Mutating a minibinder against the molybdopterin synthase catalytic subunit

The target was the catalytic subunit of molybdopterin synthase from Pseudomonadota, an enzyme of molybdenum cofactor biosynthesis.

Target sequence: MLTVRVEIDDFNQGQEIAALQKKRTDIGAIVTFTGTVRDMTGTLTSLTLEHYPGMTKRELERIGQDAITRWNLLGCTIIHRYGTLKPGENIVLVITTAPHRGDAFKAAEYIMDYLKTSAPFWKKETTKTDSTWVDAKDTDDQAKDRWS

Its binding site included helix residues Met55, Arg58, Glu59, Arg62 and Ser118, strand residues Glu50, Trp122 and Trp133, and loop residues Tyr52, Pro120 and Asp135.

The binder began as this 94-residue design: GKKILNFAVLVKIKKERPPFELIKVDEDGEKGEPIEEPEEFYKNGRAIGFKDLPKELQEKYRAIAKKLVEEYVKNNPDVSLKKVSSIKFYVFEE

Predicted complex (target, then binder):
Amino acid sequence: MLTVRVEIDDFNQGQEIAALQKKRTDIGAIVTFTGTVRDMTGTLTSLTLEHYPGMTKRELERIGQDAITRWNLLGCTIIHRYGTLKPGENIVLVITTAPHRGDAFKAAEYIMDYLKTSAPFWKKETTKTDSTWVDAKDTDDQAKDRWS
Amino acid sequence: GKKILNFAVLVKIKKERPPFELIKVDEDGEKGEPIEEPEEFYKNGRAIGFKDLPKELQEKYRAIAKKLVEEYVKNNPDVSLKKVSSIKFYVFEE
């Protein structure tokens, strides 16, 4: 089962985990990743994420389905927010479920590496004095290439 | 009949809002008609991984993206090619 949402509203990871387990007992592993707005210096006022409506969701569906196929997942949920977020707020939720933990971990890492490097999001960091569009890091691109 | 492959290009430029372009091309890399209703295209299209395309087609798409970047820099004199940090491709089959 694949669920992909690209939305402004926050999510509740407990509710999303419960939805994947409903009426089944064949899940031996659940891997959950939540990305949040990080502020290491105390100077960040907000993080603004933009994307291309429709296309972004289709691309995430492709990646999620590829992960399901590669690792025989029982379930996969990808929820990515957009709009203006404050420090500490949720950005992204990835949940993978499988009979065994190895596949669930690998699939979650694969999805996150792809989201960091390839998903069609672009983000602006805003402080009291400045706003700057953020570049992807070289190390994130190298991590994605491991799955080629 | 050739399949119509549309691709979008996200050009990441240091400290700039990245330009994003939708381009209609066929599977040989030849340009087609402009995309008039892109939401309808995505509703019915199938996403394809750029790295899953034949290498020859990948090279053609990179060449098209290079021309787009050069035109963007020409039209935005405060931007240089040195500020381009990455180019991302999103490919859809009609």

All structures and binding outcomes described here were predicted by a model, and none was measured. Each mutant was compared with its parent sequence, the best design up to that point.

The first mutant changed binder Pro18 to Leu, in a loop where the proline rested against target Trp122. This variant was predicted to bind far worse than the parent sequence. The model could not place it reliably, so its contacts were unknown. Proline restricts the backbone, and the loop may have needed that compact ring.

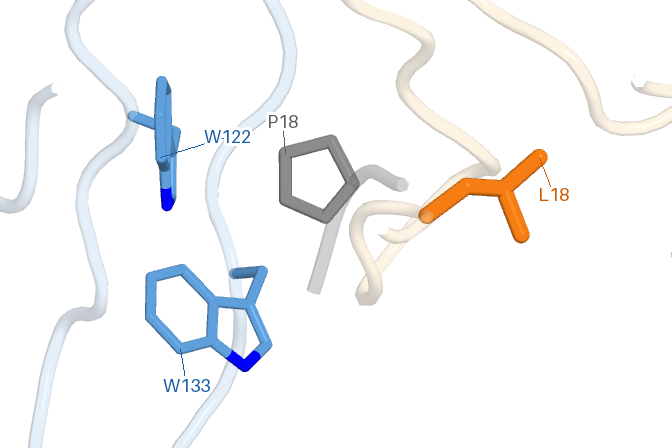
Pro18 to Leu is overlaid on the earlier design's pose near target Trp122 and Trp133, with the old side chain gray, the new one orange and target residues blue. Only one of the repeated predictions is pictured each time, with dashes for its possible hydrogen bonds; the discussion ignores those that don't recur across predictions.

Binder Lys14, a loop residue lying against target Asp135, was changed to Met. The binder carrying this mutation underperformed the parent sequence in predicted binding. Met14 found no lasting partner, and binder Phe20 and Lys43 lost contacts with target Met55 and Arg58, respectively. A positive side chain may have suited the surroundings of the aspartate better than a neutral one.

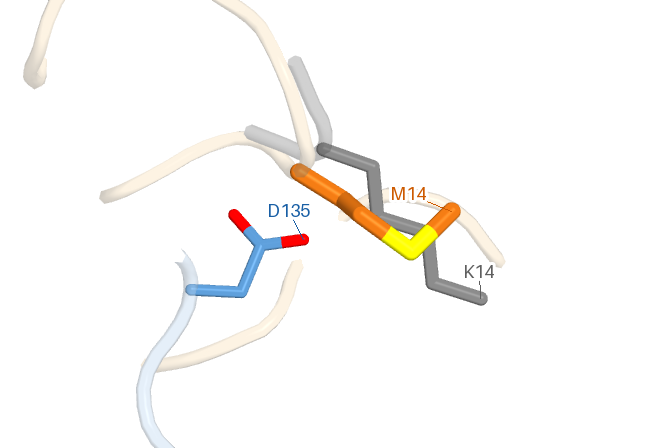
Lys14 to Met is shown with target Asp135.

The next mutant combined Arg17 to Ala with Phe89 to Thr. Binder Arg17, in the loop, formed a salt bridge with target Glu50 and leaned on Trp133, while Phe89, in the binder's third strand, had no persistent target contact. Taken together, the mutations appeared roughly neutral for predicted binding and were not kept. Neither new residue engaged the target, and the binder shifted. Its loop lost contacts with target Trp122, Thr132 and Asp135, while its Leu22 and Pro38 reached target Met55 and its Tyr42 hydrogen-bonded to target Glu59. These gains may have offset the losses.

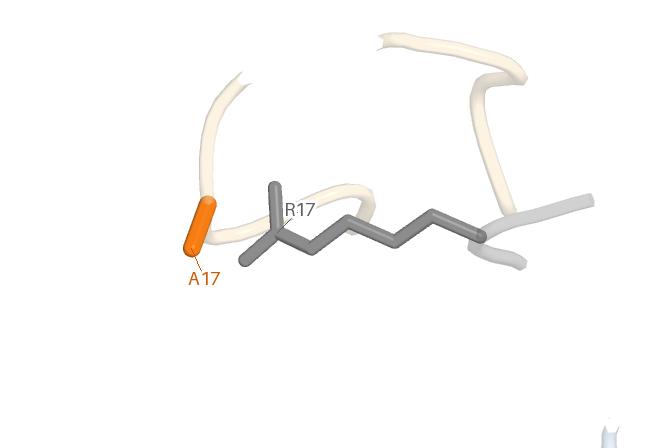
Arg17 to Ala is shown with the old binder overlaid on the new pose and no target residue near enough to draw.

Arg17 to Ala was then paired with Lys15 to Gly, replacing both the salt-bridging arginine and a loop lysine that touched target Thr132. This variant was predicted to bind worse. Ala17 still met target Trp133, Gly15 grazed Trp133 and Asp135, and binder Lys12 reached Asp135. The missing salt bridge was a plausible cause, although this mutant alone could not separate the two mutations.

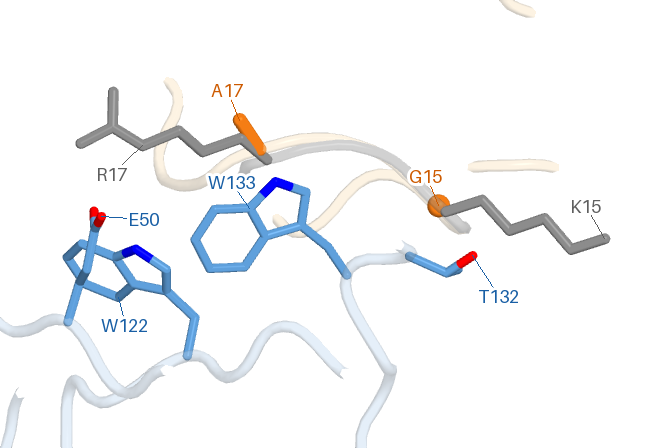
Arg17 to Ala and Lys15 to Gly are shown with target Glu50, Trp122, Thr132 and Trp133.

Arg17 to Phe put an aromatic ring in place of the binder's partner for target Glu50 and Trp133. In the model, this binder fell far short of the parent sequence. No dependable pose emerged. A ring could in principle stack on tryptophan, but it could not replace the charge pairing with glutamate.

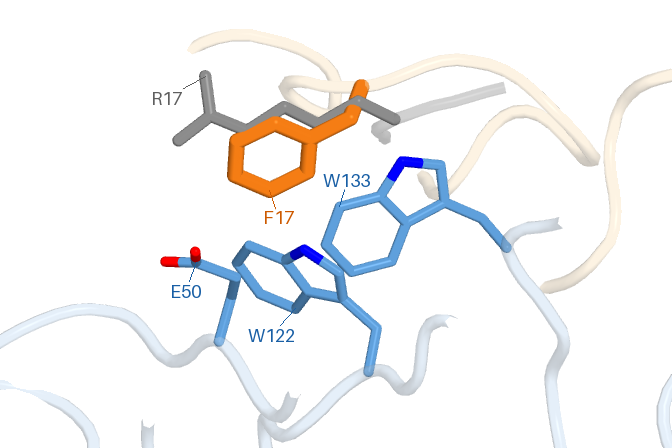
Arg17 to Phe is shown with target Glu50, Trp122 and Trp133.

Lys15 to Gly was next tried singly, removing the binder side chain that lay against target Thr132. On its own, it appeared to favor predicted binding, and the mutant became the parent sequence. Gly15 only brushed target Trp133, and binder Lys14 loosened from Asp135, so added contact did not explain the gain. Glycine may have let the loop settle more comfortably. The result also pointed to Arg17 to Ala as the liability when the two had been combined.

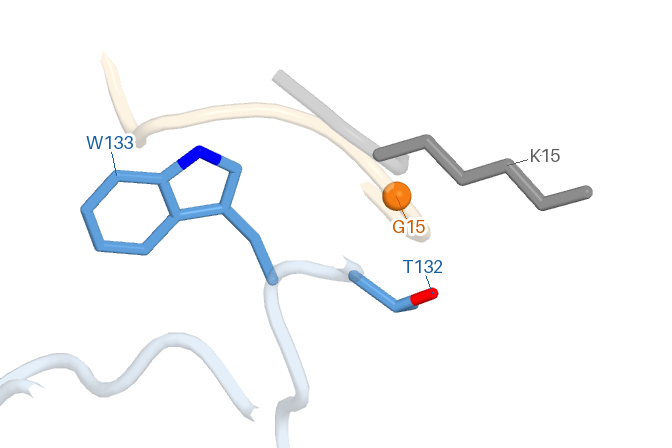
Lys15 to Gly is shown with target Thr132 and Trp133.

Asn6 to Leu, at a first-strand binder position with no regular target contact, was combined with Arg17 to Ala, at the position facing target Glu50 and Trp133. This variant was predicted to bind far worse. Leu6 made no stable contact, and Ala17 only skimmed Trp133. The binder moved, bringing its Leu22 and Pro38 onto target Met55 but drawing its Phe20 off Met55 and its Tyr42 off target Tyr52 and Gly54. Losing the salt bridge may have allowed the slide, though Leu6 could also have contributed.

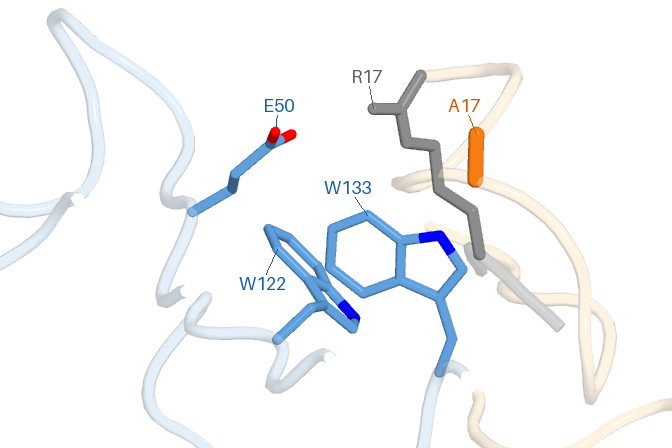
Arg17 to Ala is shown with target Glu50, Trp122 and Trp133.

Another mutant joined Glu16 to Gly with Glu21 to Leu. Binder Glu16 lightly touched target Trp133 from the loop, and Glu21, in the second strand, had no consistent target partner. The binder carrying both outperformed the parent sequence in predicted binding and replaced it. Neither position gained contacts, and binder Pro38 and Tyr42 lost theirs with target Tyr52 and Gly54, respectively. Loop freedom, a better strand former or less negative charge might have helped, but neither mutation could be credited alone.

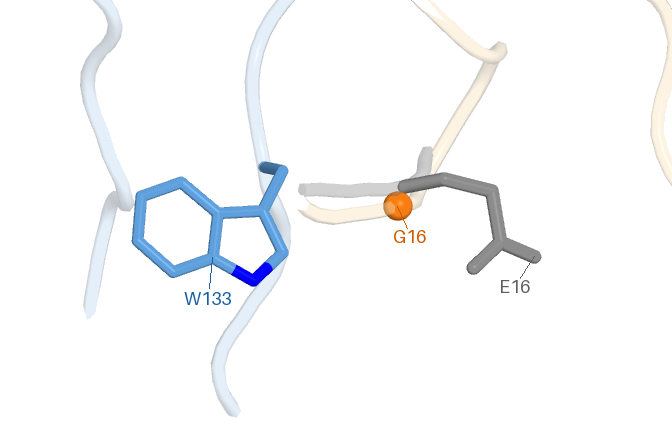
Glu16 to Gly is shown with target Trp133.

Ile48 to Trp came with Tyr90 to Val. Binder Ile48, in a loop, grazed target Arg62, while Tyr90, in the third strand, lay against target Met55, Glu59 and Pro120 and hydrogen-bonded to the backbone of Ser118. As a pair, the mutations appeared to disfavor predicted binding strongly. The model gave no trustworthy placement. Valine lacks tyrosine's reach and hydroxyl, a likely cost, but the bulky tryptophan may also have interfered.

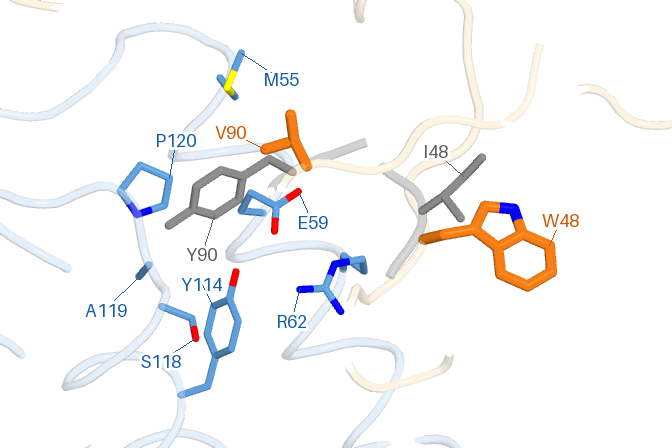
Tyr90 to Val and Ile48 to Trp are shown with target residues including Met55, Glu59, Arg62, Ser118 and Pro120.

Tyr42 to Val altered the binder's first helix, where the tyrosine touched target Tyr52 and its backbone hydrogen-bonded to Arg58. This variant was expected to bind far worse. Val42 met target Tyr52 and Met55, and binder Lys66 reached target Trp147, but the hydrogen bond was gone. Short, branched valine probably served both the helix and the aromatic contact less well.

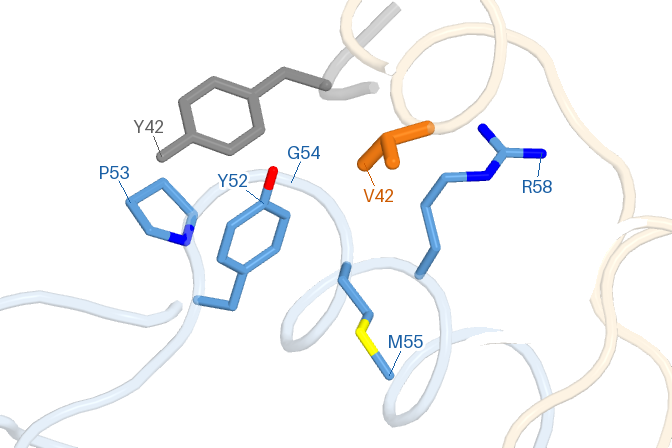
Tyr42 to Val is shown with target Tyr52, Pro53, Gly54, Met55 and Arg58.

Pro18 to Tyr revisited the binder residue resting on target Trp122. The resulting binder trailed the parent sequence by a wide margin in modelled binding. Tyr18 still met Trp122, and binder Pro38 and Lys66 gained contacts, so the contacts did not explain the drop. With leucine also disfavored, proline's control of loop shape seemed the likelier explanation.

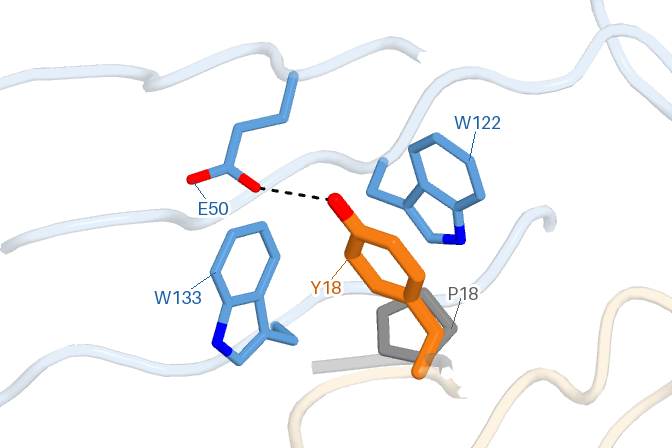
Pro18 to Tyr is shown with target Glu50, Trp122 and Trp133.

Binder Lys14, by now only brushing target Asp135, was changed to Tyr. Taken alone, this mutation appeared to weaken predicted binding greatly. Tyr14 made just a glancing contact with target Trp133. Both methionine and tyrosine removed a positive charge, which suggested that lysine offered an attraction that did not require close packing.

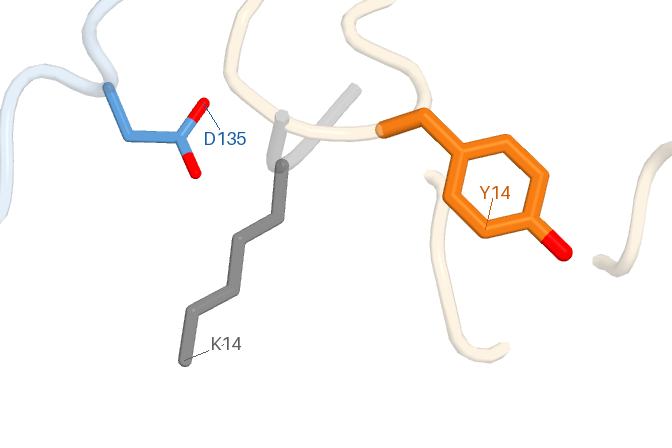
Lys14 to Tyr is shown with target Asp135.

Phe20 to Pro was combined with Ser85 to Asp. Binder Phe20, in the second strand, sat against target Tyr52, Met55 and Trp122, while Ser85, in the third, skimmed Asp135. This variant was predicted to bind far worse. Pro20 kept Trp122 and made a backbone hydrogen bond to Tyr52, but lost Met55. Asp85 hydrogen-bonded to the backbone of target Ala136 while placing its negative charge beside Asp135. Lost aromatic packing, a distorted strand or charge repulsion could each have been responsible.

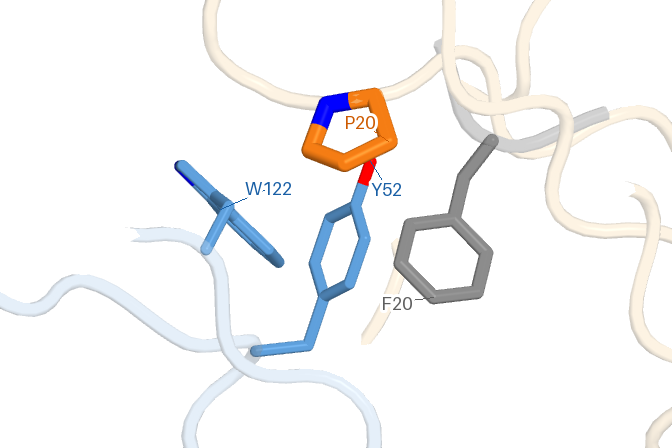
Phe20 to Pro is shown near target Tyr52 and Trp122, with the old binder overlaid on the new pose.

Phe20 to Met, at that same hydrophobic patch, was paired with Ala47 to Glu, in a binder loop touching target Arg58 and Arg62. The binder carrying them greatly underperformed the parent sequence in computed binding. Its position was too uncertain to read contacts from. Glutamate may have been too large despite its complementary charge, or flexible methionine may have been a poor substitute for the ring.

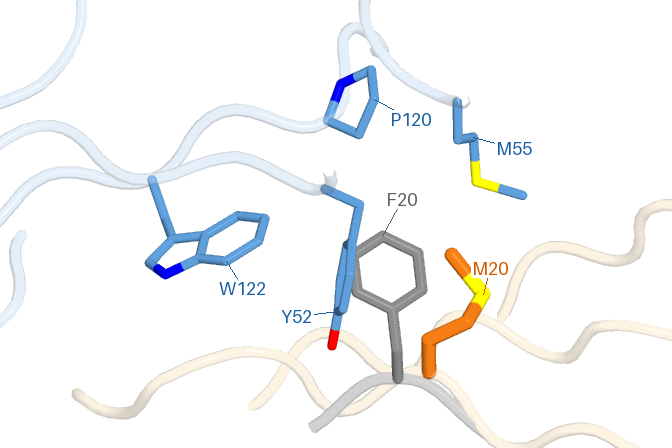
Phe20 to Met is shown with target Tyr52, Met55, Pro120 and Trp122.

Phe89 to Asn changed a third-strand binder residue with no sustained target contact. By itself, it appeared to favor predicted binding and was carried forward. Asn89 had no steady partner either, but binder Phe92 gained target Glu59 while binder Tyr90 lost Met55. The benefit was probably indirect, perhaps a small adjustment of the strand.

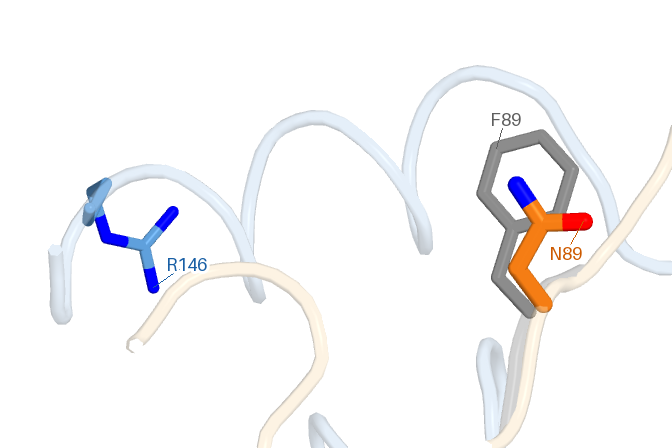
Phe89 to Asn is shown with target Arg146.

The best design overall carried Lys15 to Gly, Glu16 to Gly, Glu21 to Leu and Phe89 to Asn. It was predicted to bind far better than the starting design, with a confidently modelled interface.

Final sequence: GKKILNFAVLVKIKGGRPPFLLIKVDEDGEKGEPIEEPEEFYKNGRAIGFKDLPKELQEKYRAIAKKLVEEYVKNNPDVSLKKVSSIKNYVFEE

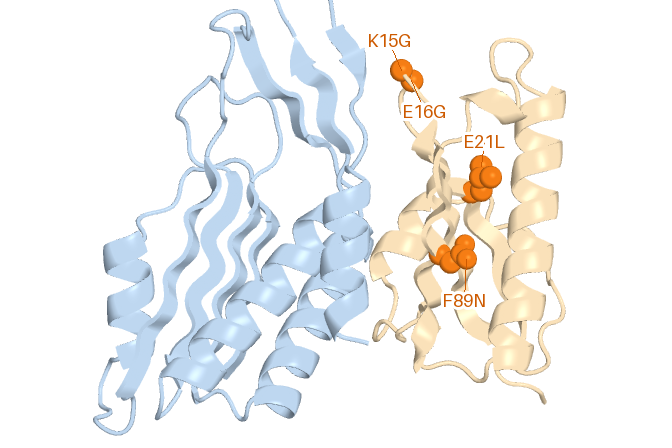
The whole final complex is shown with the target pale blue, the binder pale orange and side chains that differ from the start as orange spheres.

For this target, the predictions favored aromatic binder residues over the patch around target Tyr52, Met55 and Glu59: Phe20, Tyr42 and Tyr90, joined by the untested Phe41 and Phe92. Of these, only Tyr42 was mutated in isolation. Small Ala47 fitted against target Arg58 and Arg62. In the binder loop, the preferred residues were Arg17 for target Glu50 and Trp133, rigid Pro18 for target Trp122, and positively charged Lys14.

The predicted gains came from the margins of the interface or outside it, with glycine at binder position 15, Gly16 together with Leu21, and polar Asn89. The predictions argued against bulky replacements for Pro18, uncharged ones for Lys14 and, in most settings, removing Arg17. They also disfavored mutants that gave up the interface rings, including those that added acidic residues at binder positions 47 or 85.